# Fitting a helical minibinder to a bacterial MmcQ/YjbR family protein

A surface that mixes nonpolar and charged side chains poses a chemical problem: a binder must cover the nonpolar groups without stripping water from charges it cannot pair. The largely helical site on this target, a bacterial MmcQ/YjbR family DNA-binding protein, presented such a surface to a 78-residue minibinder.

Target sequence: MALALPEVAEGLCYGTPAFRVKNRLFARLWEDGETLVVSADSGTREALIKARPETFFVTDHYVSYDWVLVRLPAIAETELRDLITFAWRRKAPSALVAAVGGKSK

Starting binder: SRPAVDREFNRLMNRLNANPRAAPAIRGDLRRAIRRAIRVFGFTREQQGILFDAYSRGGFQRVFFVYRALAQGKREAQ

Folding the sequences together gives this model.
């Protein structure tokens, strides 16, 4: 299911589903269908891994970039929704973020 | 209670999302919410350290995600 976030496009990145806002990747699915790669700063990534290592991890390929890997069977839907929204906010233009944040909740 | 803690974190995050410049204004409320969460969920000393490190060095959104992850872990442990 595509998230109901503004200006999100679902496409492919190296043959797997990828989610972009204004052509900026903020999440992509691994080929196994059970791991989501989500944009997050390294400090937040490391804190999440320490808090829930059965759910959050990183590989050598991603460790030098701002991404966290999520084991989808281990994450609650509400956790995932909030994390994806955070990733979207990191990649979306500030005007778009302000429009959403300023008009709702 | 656990639901009340969850509501308070959601309230603070909503304030920050609506106005990112509110971060200094909610800092005290956030610290109090962290202390309440520790008491209510029974977070270990290590888990407390993760929360307070996020509070002192990270953005308030980092605190929110760490709280949510730790709270979920407690829920699943029972």
């Amino acid at each position: 299911m595509a998230l109901a976030l503004p200006e999100v496009a679902e496409g492919l990145c190296y043959g797997t589903p990828a989610f972009r806002v204004k052509n900026r990747l903020f999440a992509r699915l691994w080929e196994d269908g059970e791991t989501l790669v989500v944009s997050a700063d390294s400090g937040t990534r490391e804190a999440l891994i320490k808090a829930r290592p059965e759910t959050f991890f990183v590989t050598d390929h991603y460790v030098s970039y701002d991404w966290v890997l999520v084991r989808l069977p281990a994450i609650a839907e509400t956790e995932l929704r909030d994390l994806i929204t955070f990733a979207w906010r990191r990649k979306a233009p500030s005007a778009l973020v302000a429009a959403v944040g300023g008009k709702s909740k | 209670s656990r639901p009340a803690v969850d509501r308070e974190f959601n309230r603070l995050m909503n304030r920050l999302n609506a106005n990112p410049r509110a971060a200094p204004a909610i800092r005290g409320d956030l610290r109090r919410a962290i202390r309440r969460a520790i008491r209510v969920f029974g977070f270990t000393r290590e888990q407390q350290g993760i929360l307070f490190d996020a509070y002192s060095r990270g953005g308030f959104q980092r605190v929110f995600f760490v709280y949510r992850a730790l709270a979920q872990g407690k829920r699943e442990a029972q």

All structures and effects on binding below came from computational prediction and are plausible estimates, not measurements. Each design was made from, and compared with, the best so far, called the reference.

## Design 1: F65E+L70V+Q72H

With F65E+L70V+Q72H, the binder was predicted to bind far worse. On its fourth helix, Phe65 had packed against target Asp82, Leu83 and Phe86, Leu70 against target Ala51, and Gln72 against target Arg52, Ala76 and Glu79. The variant could not be placed reliably, perhaps because glutamate brought a negative charge to a partly nonpolar, already acidic patch.

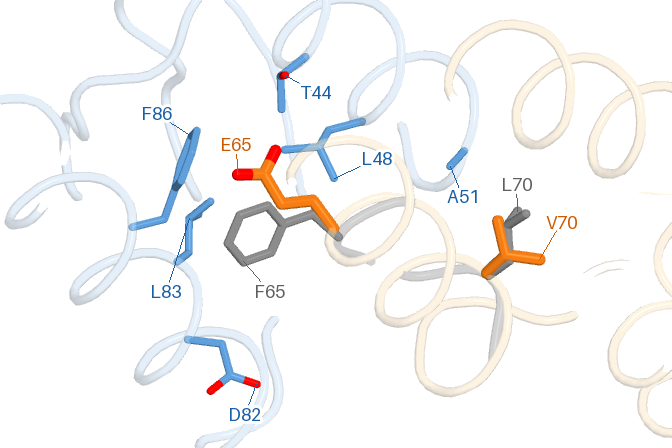
F65E and L70V in the reference pose, with old side chains gray, new ones orange, and target residues, including Ala51, Asp82 and Phe86, blue. Each close-up shows one of several predicted models, with close polar atoms joined by dashes; only those that persist from model to model count as bonds in the text.

## Design 2: N14W+N17Y+I50V

For N14W+N17Y+I50V, the modelled interface was far weaker. In the binder's first helix, Asn14 had grazed target Lys105 and Asn17 had met target Arg89; in its third, Ile50 had rested on target Ala47 and Lys50. No dependable pose emerged to separate the effects of added bulk and lost packing.

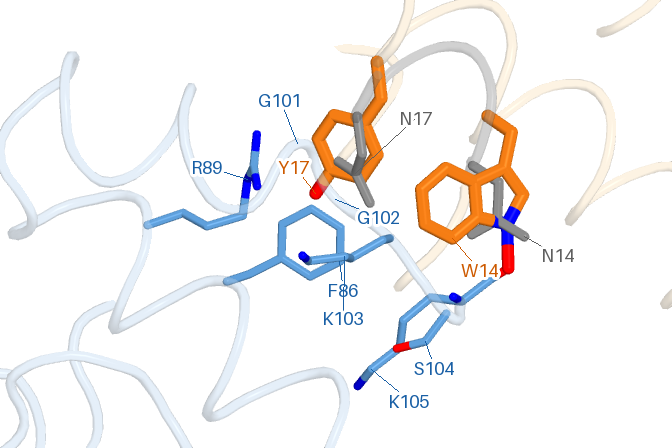
N17Y and N14W near target Phe86, Arg89 and Lys105.

## Design 3: Q61L+A69E

According to the model, Q61L+A69E greatly decreased binding and left the pose uncertain. Binder Gln61 had touched target Phe86, while binder Ala69 had lain against target Arg52 with a backbone hydrogen bond. Glutamate can pair with arginine, but so close an approach may have left no room for it.

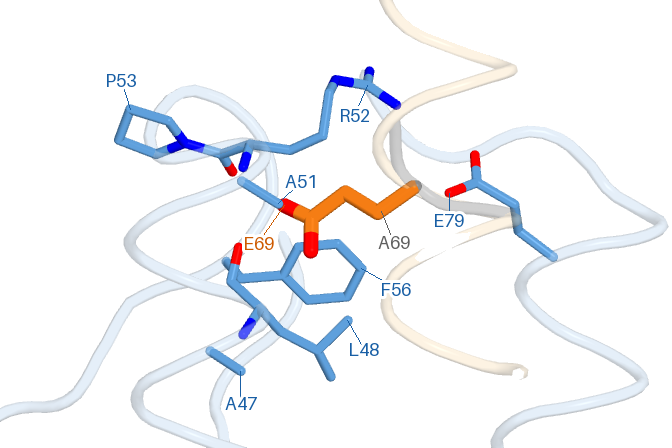
A69E in the reference pose, near target Leu48, Arg52 and Glu79.

## Design 4: N17D+I50Y+Q72G

After N17D+I50Y+Q72G, predicted binding ended up far worse, with no trustworthy placement. The original side chains had contacted target residues including Arg89, Ala47 and Glu79, respectively. Tyrosine may have been too large, while glycine removed a side chain and could have loosened the helix.

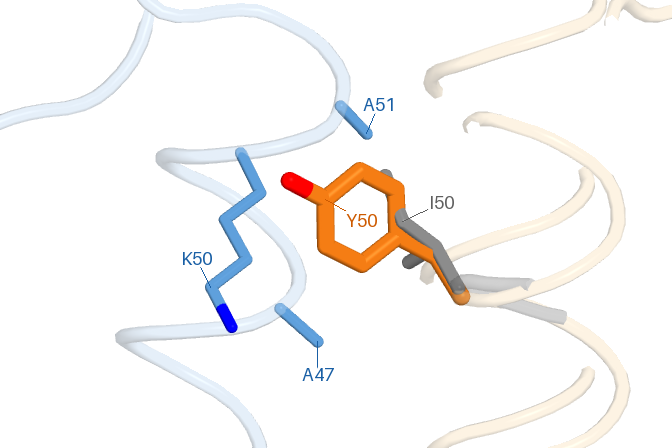
I50Y in the reference pose, near target Ala47, Lys50 and Ala51.

## Design 5: F65W+G73Q

The F65W+G73Q variant had a weaker predicted interface of uncertain geometry. Tryptophan might have crowded target Leu83 and Phe86, where phenylalanine had fitted. Glutamine also added bulk where binder Gly73 had only brushed target Arg52.

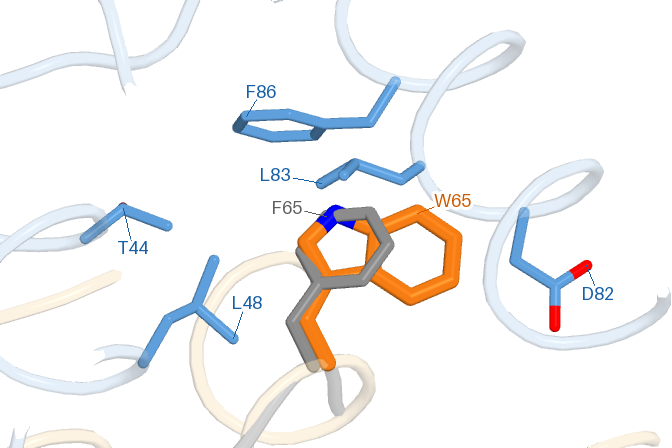
F65W near target Asp82, Leu83 and Phe86.

## Design 6: R62Q+F65D

In the model, R62Q+F65D sharply decreased binding and gave no reliable pose. Binder Arg62 had formed a salt bridge with target Asp41, packed along Gly43 and Thr44, and hydrogen-bonded to that threonine. Neutral glutamine could not supply the bridge, and the new aspartate probably repelled target Asp82.

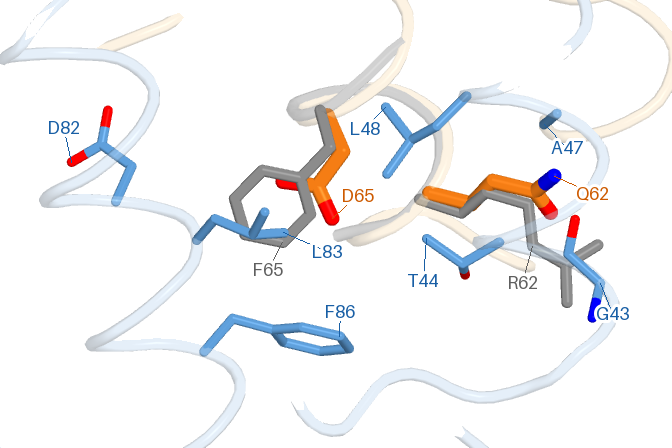
R62Q and F65D in the reference pose, near target Thr44, Asp82 and Phe86.

## Design 7: Q61M+R68S

With Q61M+R68S, the binder was predicted to bind better. Its Met61 kept the contact with target Phe86, whereas its Ser68 gave up arginine's salt bridge to target Asp82 and scarcely reached Glu79. Flexible, nonpolar methionine plausibly suited the aromatic ring, although neither replacement was tested alone. Both entered the reference.

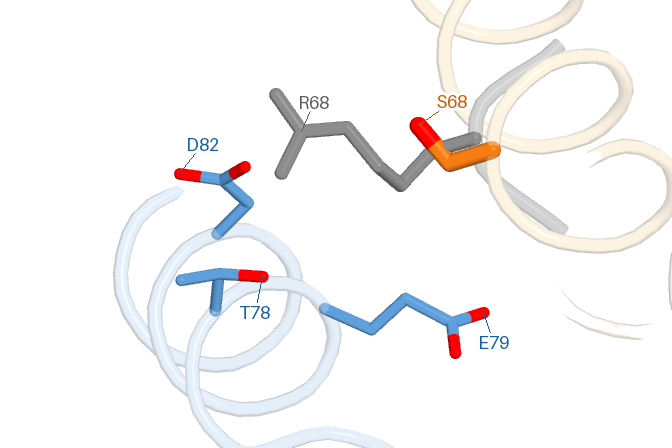
R68S near target Thr78, Glu79 and Asp82.

## Design 8: V66L+S68Y

For V66L+S68Y, the computed interface was far weaker and its arrangement unresolved. Binder Val66 had sat against target Ala47, and binder Ser68 near target Glu79. Enlarging both may have held the helices apart.

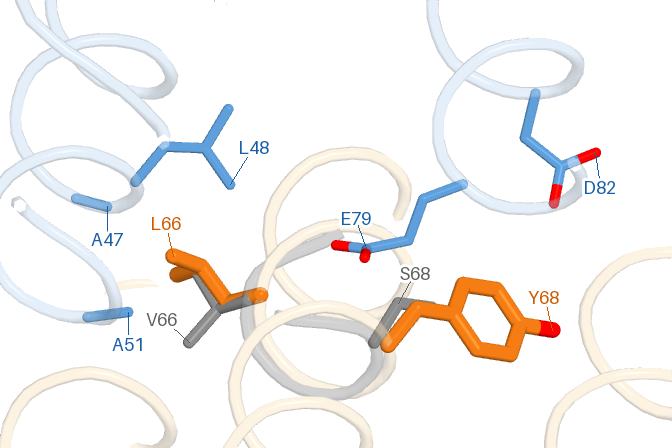
V66L and S68Y in the reference pose, near target Ala47 and Glu79.

## Design 9: A69S+Q72F+E76D

According to the model, A69S+Q72F+E76D greatly reduced binding, leaving no credible pose. Binder Ala69 and Glu76 had both engaged target Arg52, the latter through a salt bridge, while binder Gln72 had met target Glu79. Aspartate kept the charge but perhaps lacked the reach, and phenylalanine may have suited these charged neighbours poorly.

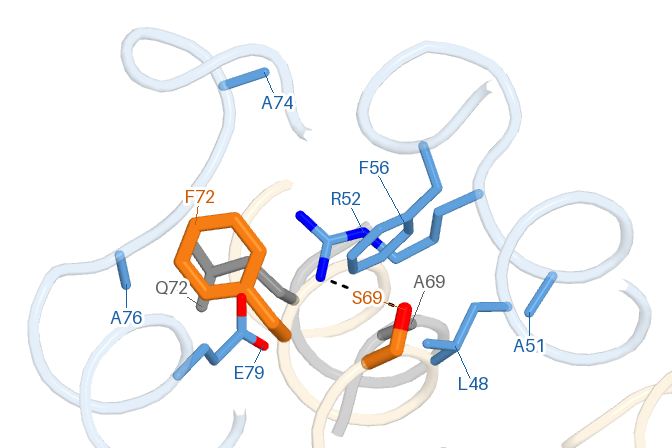
A69S and Q72F near target Arg52, Ala76 and Glu79.

## Design 10: F65L+Q72R

With F65L+Q72R, expected binding ended up far worse, and the binder's position was unclear. Leucine preserved nonpolar character opposite target Leu83 and Phe86. Arginine, replacing the glutamine beside target Glu79, might have been repelled by target Arg52, but the contacts did not establish a cause.

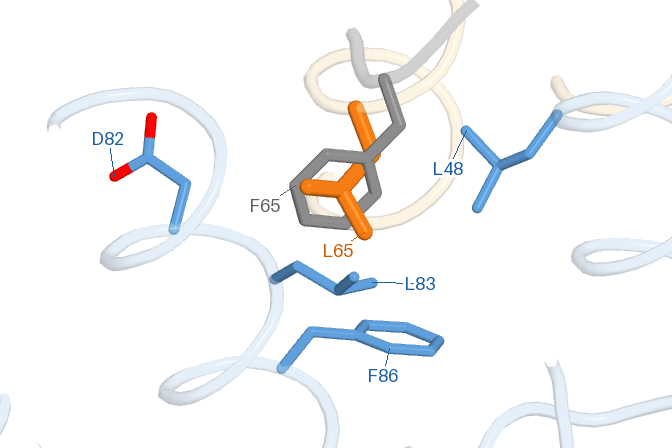
F65L near target Leu48, Leu83 and Phe86.

## Design 11: R21E+R62F+Q72S

The R21E+R62F+Q72S interface was predicted to be far weaker, without a settled pose. Binder Arg21 had made no steady target contact. The likelier costs were losing the bridge to target Asp41 and shortening the side chain that reached target Glu79.

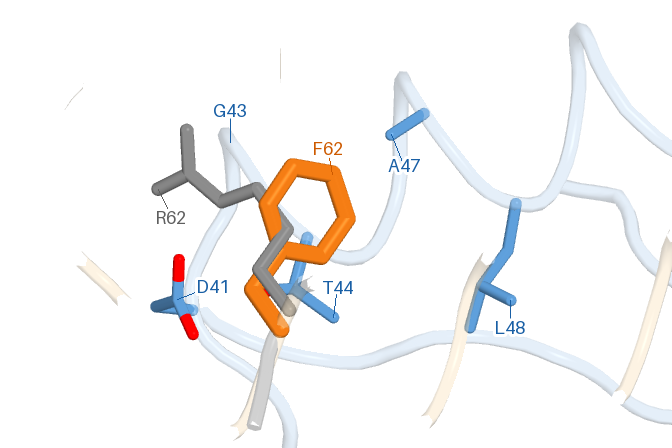
R62F in the reference pose, near target Asp41 and Thr44.

## Design 12: R62Q+F65L

The model indicated that R62Q+F65L decreased binding. Binder Leu65 retained phenylalanine's partners, and binder Gln62 still hydrogen-bonded to target Thr44, but the bridge to target Asp41 disappeared. The binder also lost packing by Phe64 and Val66 and the backbone hydrogen bond from Ala69, suggesting that arginine had helped seat the whole helix.

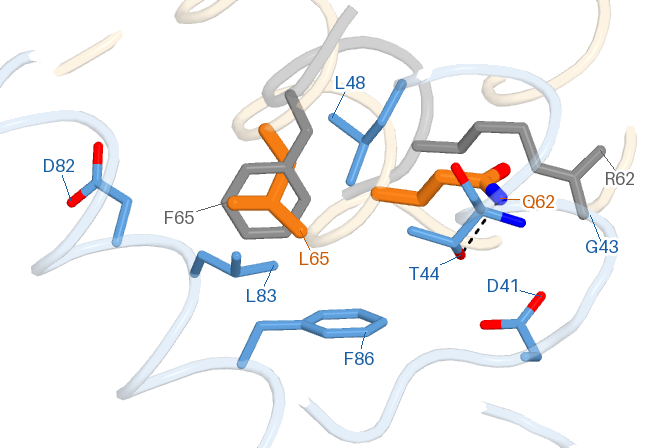
F65L and R62Q near target Asp41, Thr44 and Phe86.

## Design 13: F65D+A69V

After F65D+A69V, the binder was predicted to bind far worse and could not be confidently positioned. An acid again replaced the ring beside target Asp82 and Phe86, probably unfavorably, while branched valine may have crowded target Arg52.

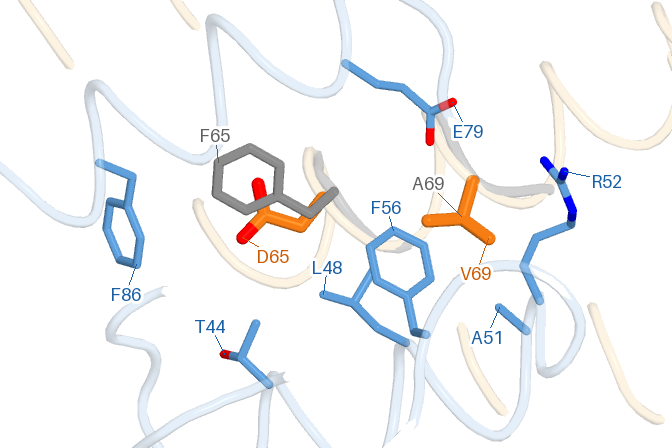
F65D and A69V in the reference pose, near target Arg52 and Phe86.

## Design 14: S68K+A69Y+G73R

For S68K+A69Y+G73R, the modelled interface was weaker. These positions had faced target Glu79 and Arg52, but the binder now sat differently. Its Lys68 formed a salt bridge with target Glu10 and touched Pro17; its Tyr69 lay along target Glu31 to Gly33, hydrogen-bonding to the Glu31 backbone; its Arg73 found no steady partner. The new contacts apparently did not repay the old.

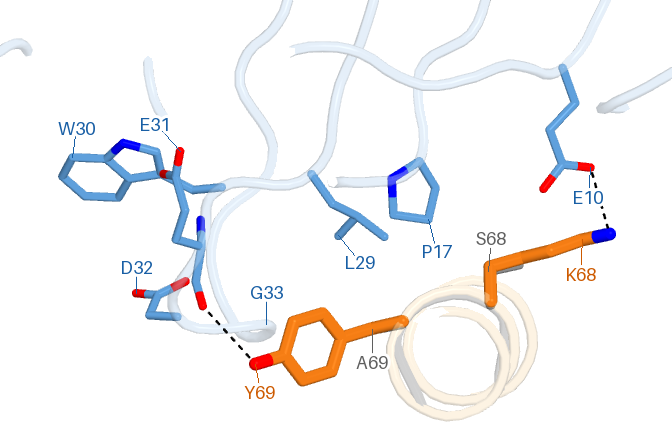
A69Y and S68K near target Glu10 and Glu31, with the old binder overlaid on the variant's pose.

## Design 15: F65L+S68V

According to the model, F65L+S68V increased binding. Binder Leu65 still packed against target Asp82, Leu83 and Phe86, and binder Val68 met target Glu79 more fully than serine had, although binder Glu76 now approached that like charge. Leucine's earlier setbacks therefore probably reflected the accompanying replacements. Both changes were carried forward.

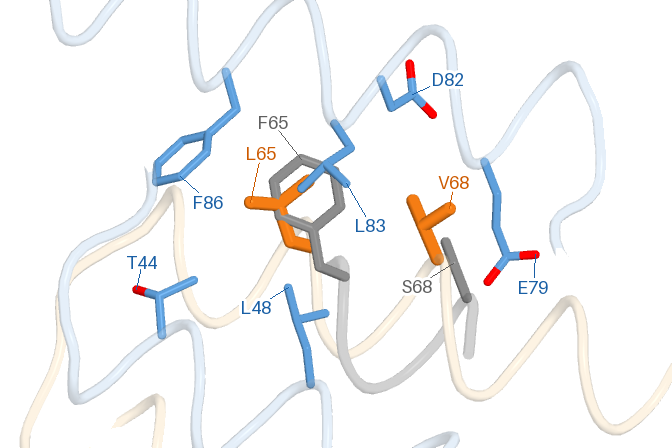
F65L and S68V near target Glu79, Leu83 and Phe86.

## Design 16: I50V+Q72F

With I50V+Q72F, computed binding ended up far worse, with no dependable pose. Valine trimmed the side chain covering target Ala47 and Lys50, while phenylalanine removed the polar amide beside target Arg52 and Glu79. Either could have been responsible.

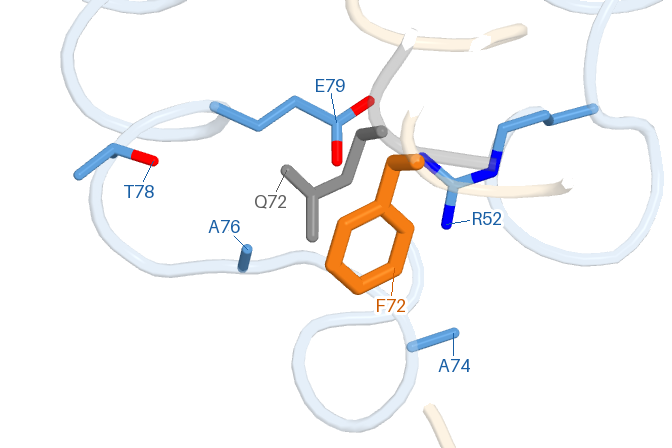
Q72F near target Arg52, Ala76 and Glu79.

## Design 17: I50A+R62H+A69F

The I50A+R62H+A69F variant had a far weaker, poorly defined predicted interface. Alanine probably covered less of target Ala47 and Lys50, mostly neutral histidine was an unlikely partner for target Asp41, and phenylalanine may have collided with target Arg52.

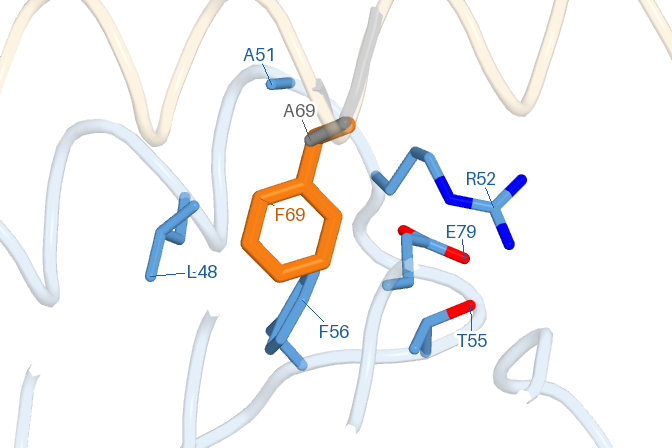
A69F in the reference pose, near target Leu48, Arg52 and Phe56.

## Design 18: I50L+G59K+V68R

In the model, I50L+G59K+V68R increased binding. Binder Leu50 kept target Lys50 and exchanged Ala47 for Ala51, while Lys59, in a binder loop, made no lasting contact. Binder Arg68 lay along target Thr78 and Glu79 and restored the salt bridge to Asp82, plausibly complementing this acidic stretch.

Elsewhere, binder Met13 replaced Phe64 against target Asp82, binder Asn17 gained a backbone hydrogen bond with target Arg89, and binder Glu76 no longer approached target Glu79. All three replacements joined the reference, their separate contributions unknown.

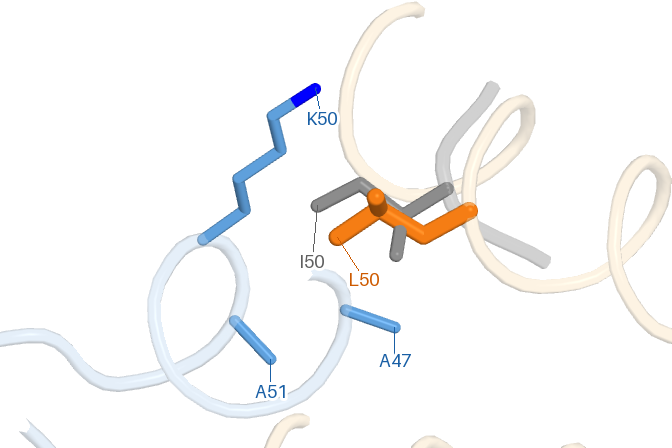
I50L near target Ala47, Lys50 and Ala51.

## Design 19: R62D+L70Y

With R62D+L70Y, the binder was predicted to bind far worse and had no reliable placement. Charge reversal presumably turned attraction to target Asp41 into repulsion, and tyrosine may have overfilled leucine's place against target Ala51.

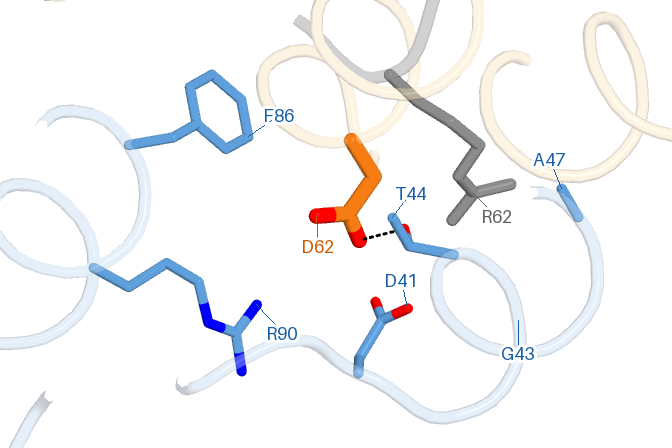
R62D near target Asp41, Gly43 and Thr44.

## What the target wanted from a binder

Design 18 was the best overall, with a confidently modelled interface and far better predicted binding than the start. It carried I50L+G59K+Q61M+F65L, position 68 having returned to arginine.

Final binder: SRPAVDREFNRLMNRLNANPRAAPAIRGDLRRAIRRAIRVFGFTREQQGLLFDAYSRGKFMRVFLVYRALAQGKREAQ

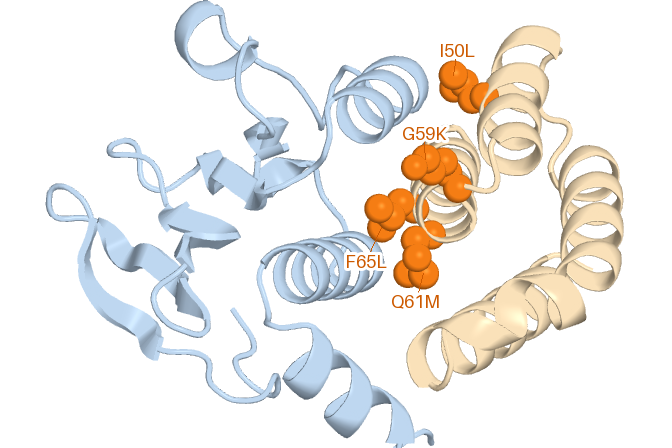
The final complex, with the target pale blue, the binder pale orange, and side chains differing from the start as orange spheres.

The predictions favored an interface carried by the binder's fourth helix, with a nonpolar centre. Binder Met61 and Leu65 covered target Phe86, while binder Val66 and Leu70, helped by Leu50, covered target Ala47 and Ala51. Around this centre they favored long, charged side chains: binder Arg62 for target Asp41, Glu76 for target Arg52, and the more replaceable Arg68 for target Asp82. They also favored keeping the binder's small Ala69 and polar Gln72 beside target Arg52, and its Asn17 beside target Arg89.

The predictions disfavored designs that removed binder Arg62, put an acid or tryptophan at position 65, enlarged Ala69, replaced Gln72, or made position 50 smaller or aromatic. Because replacements always came in groups, these preferences remained inferences from recurring patterns.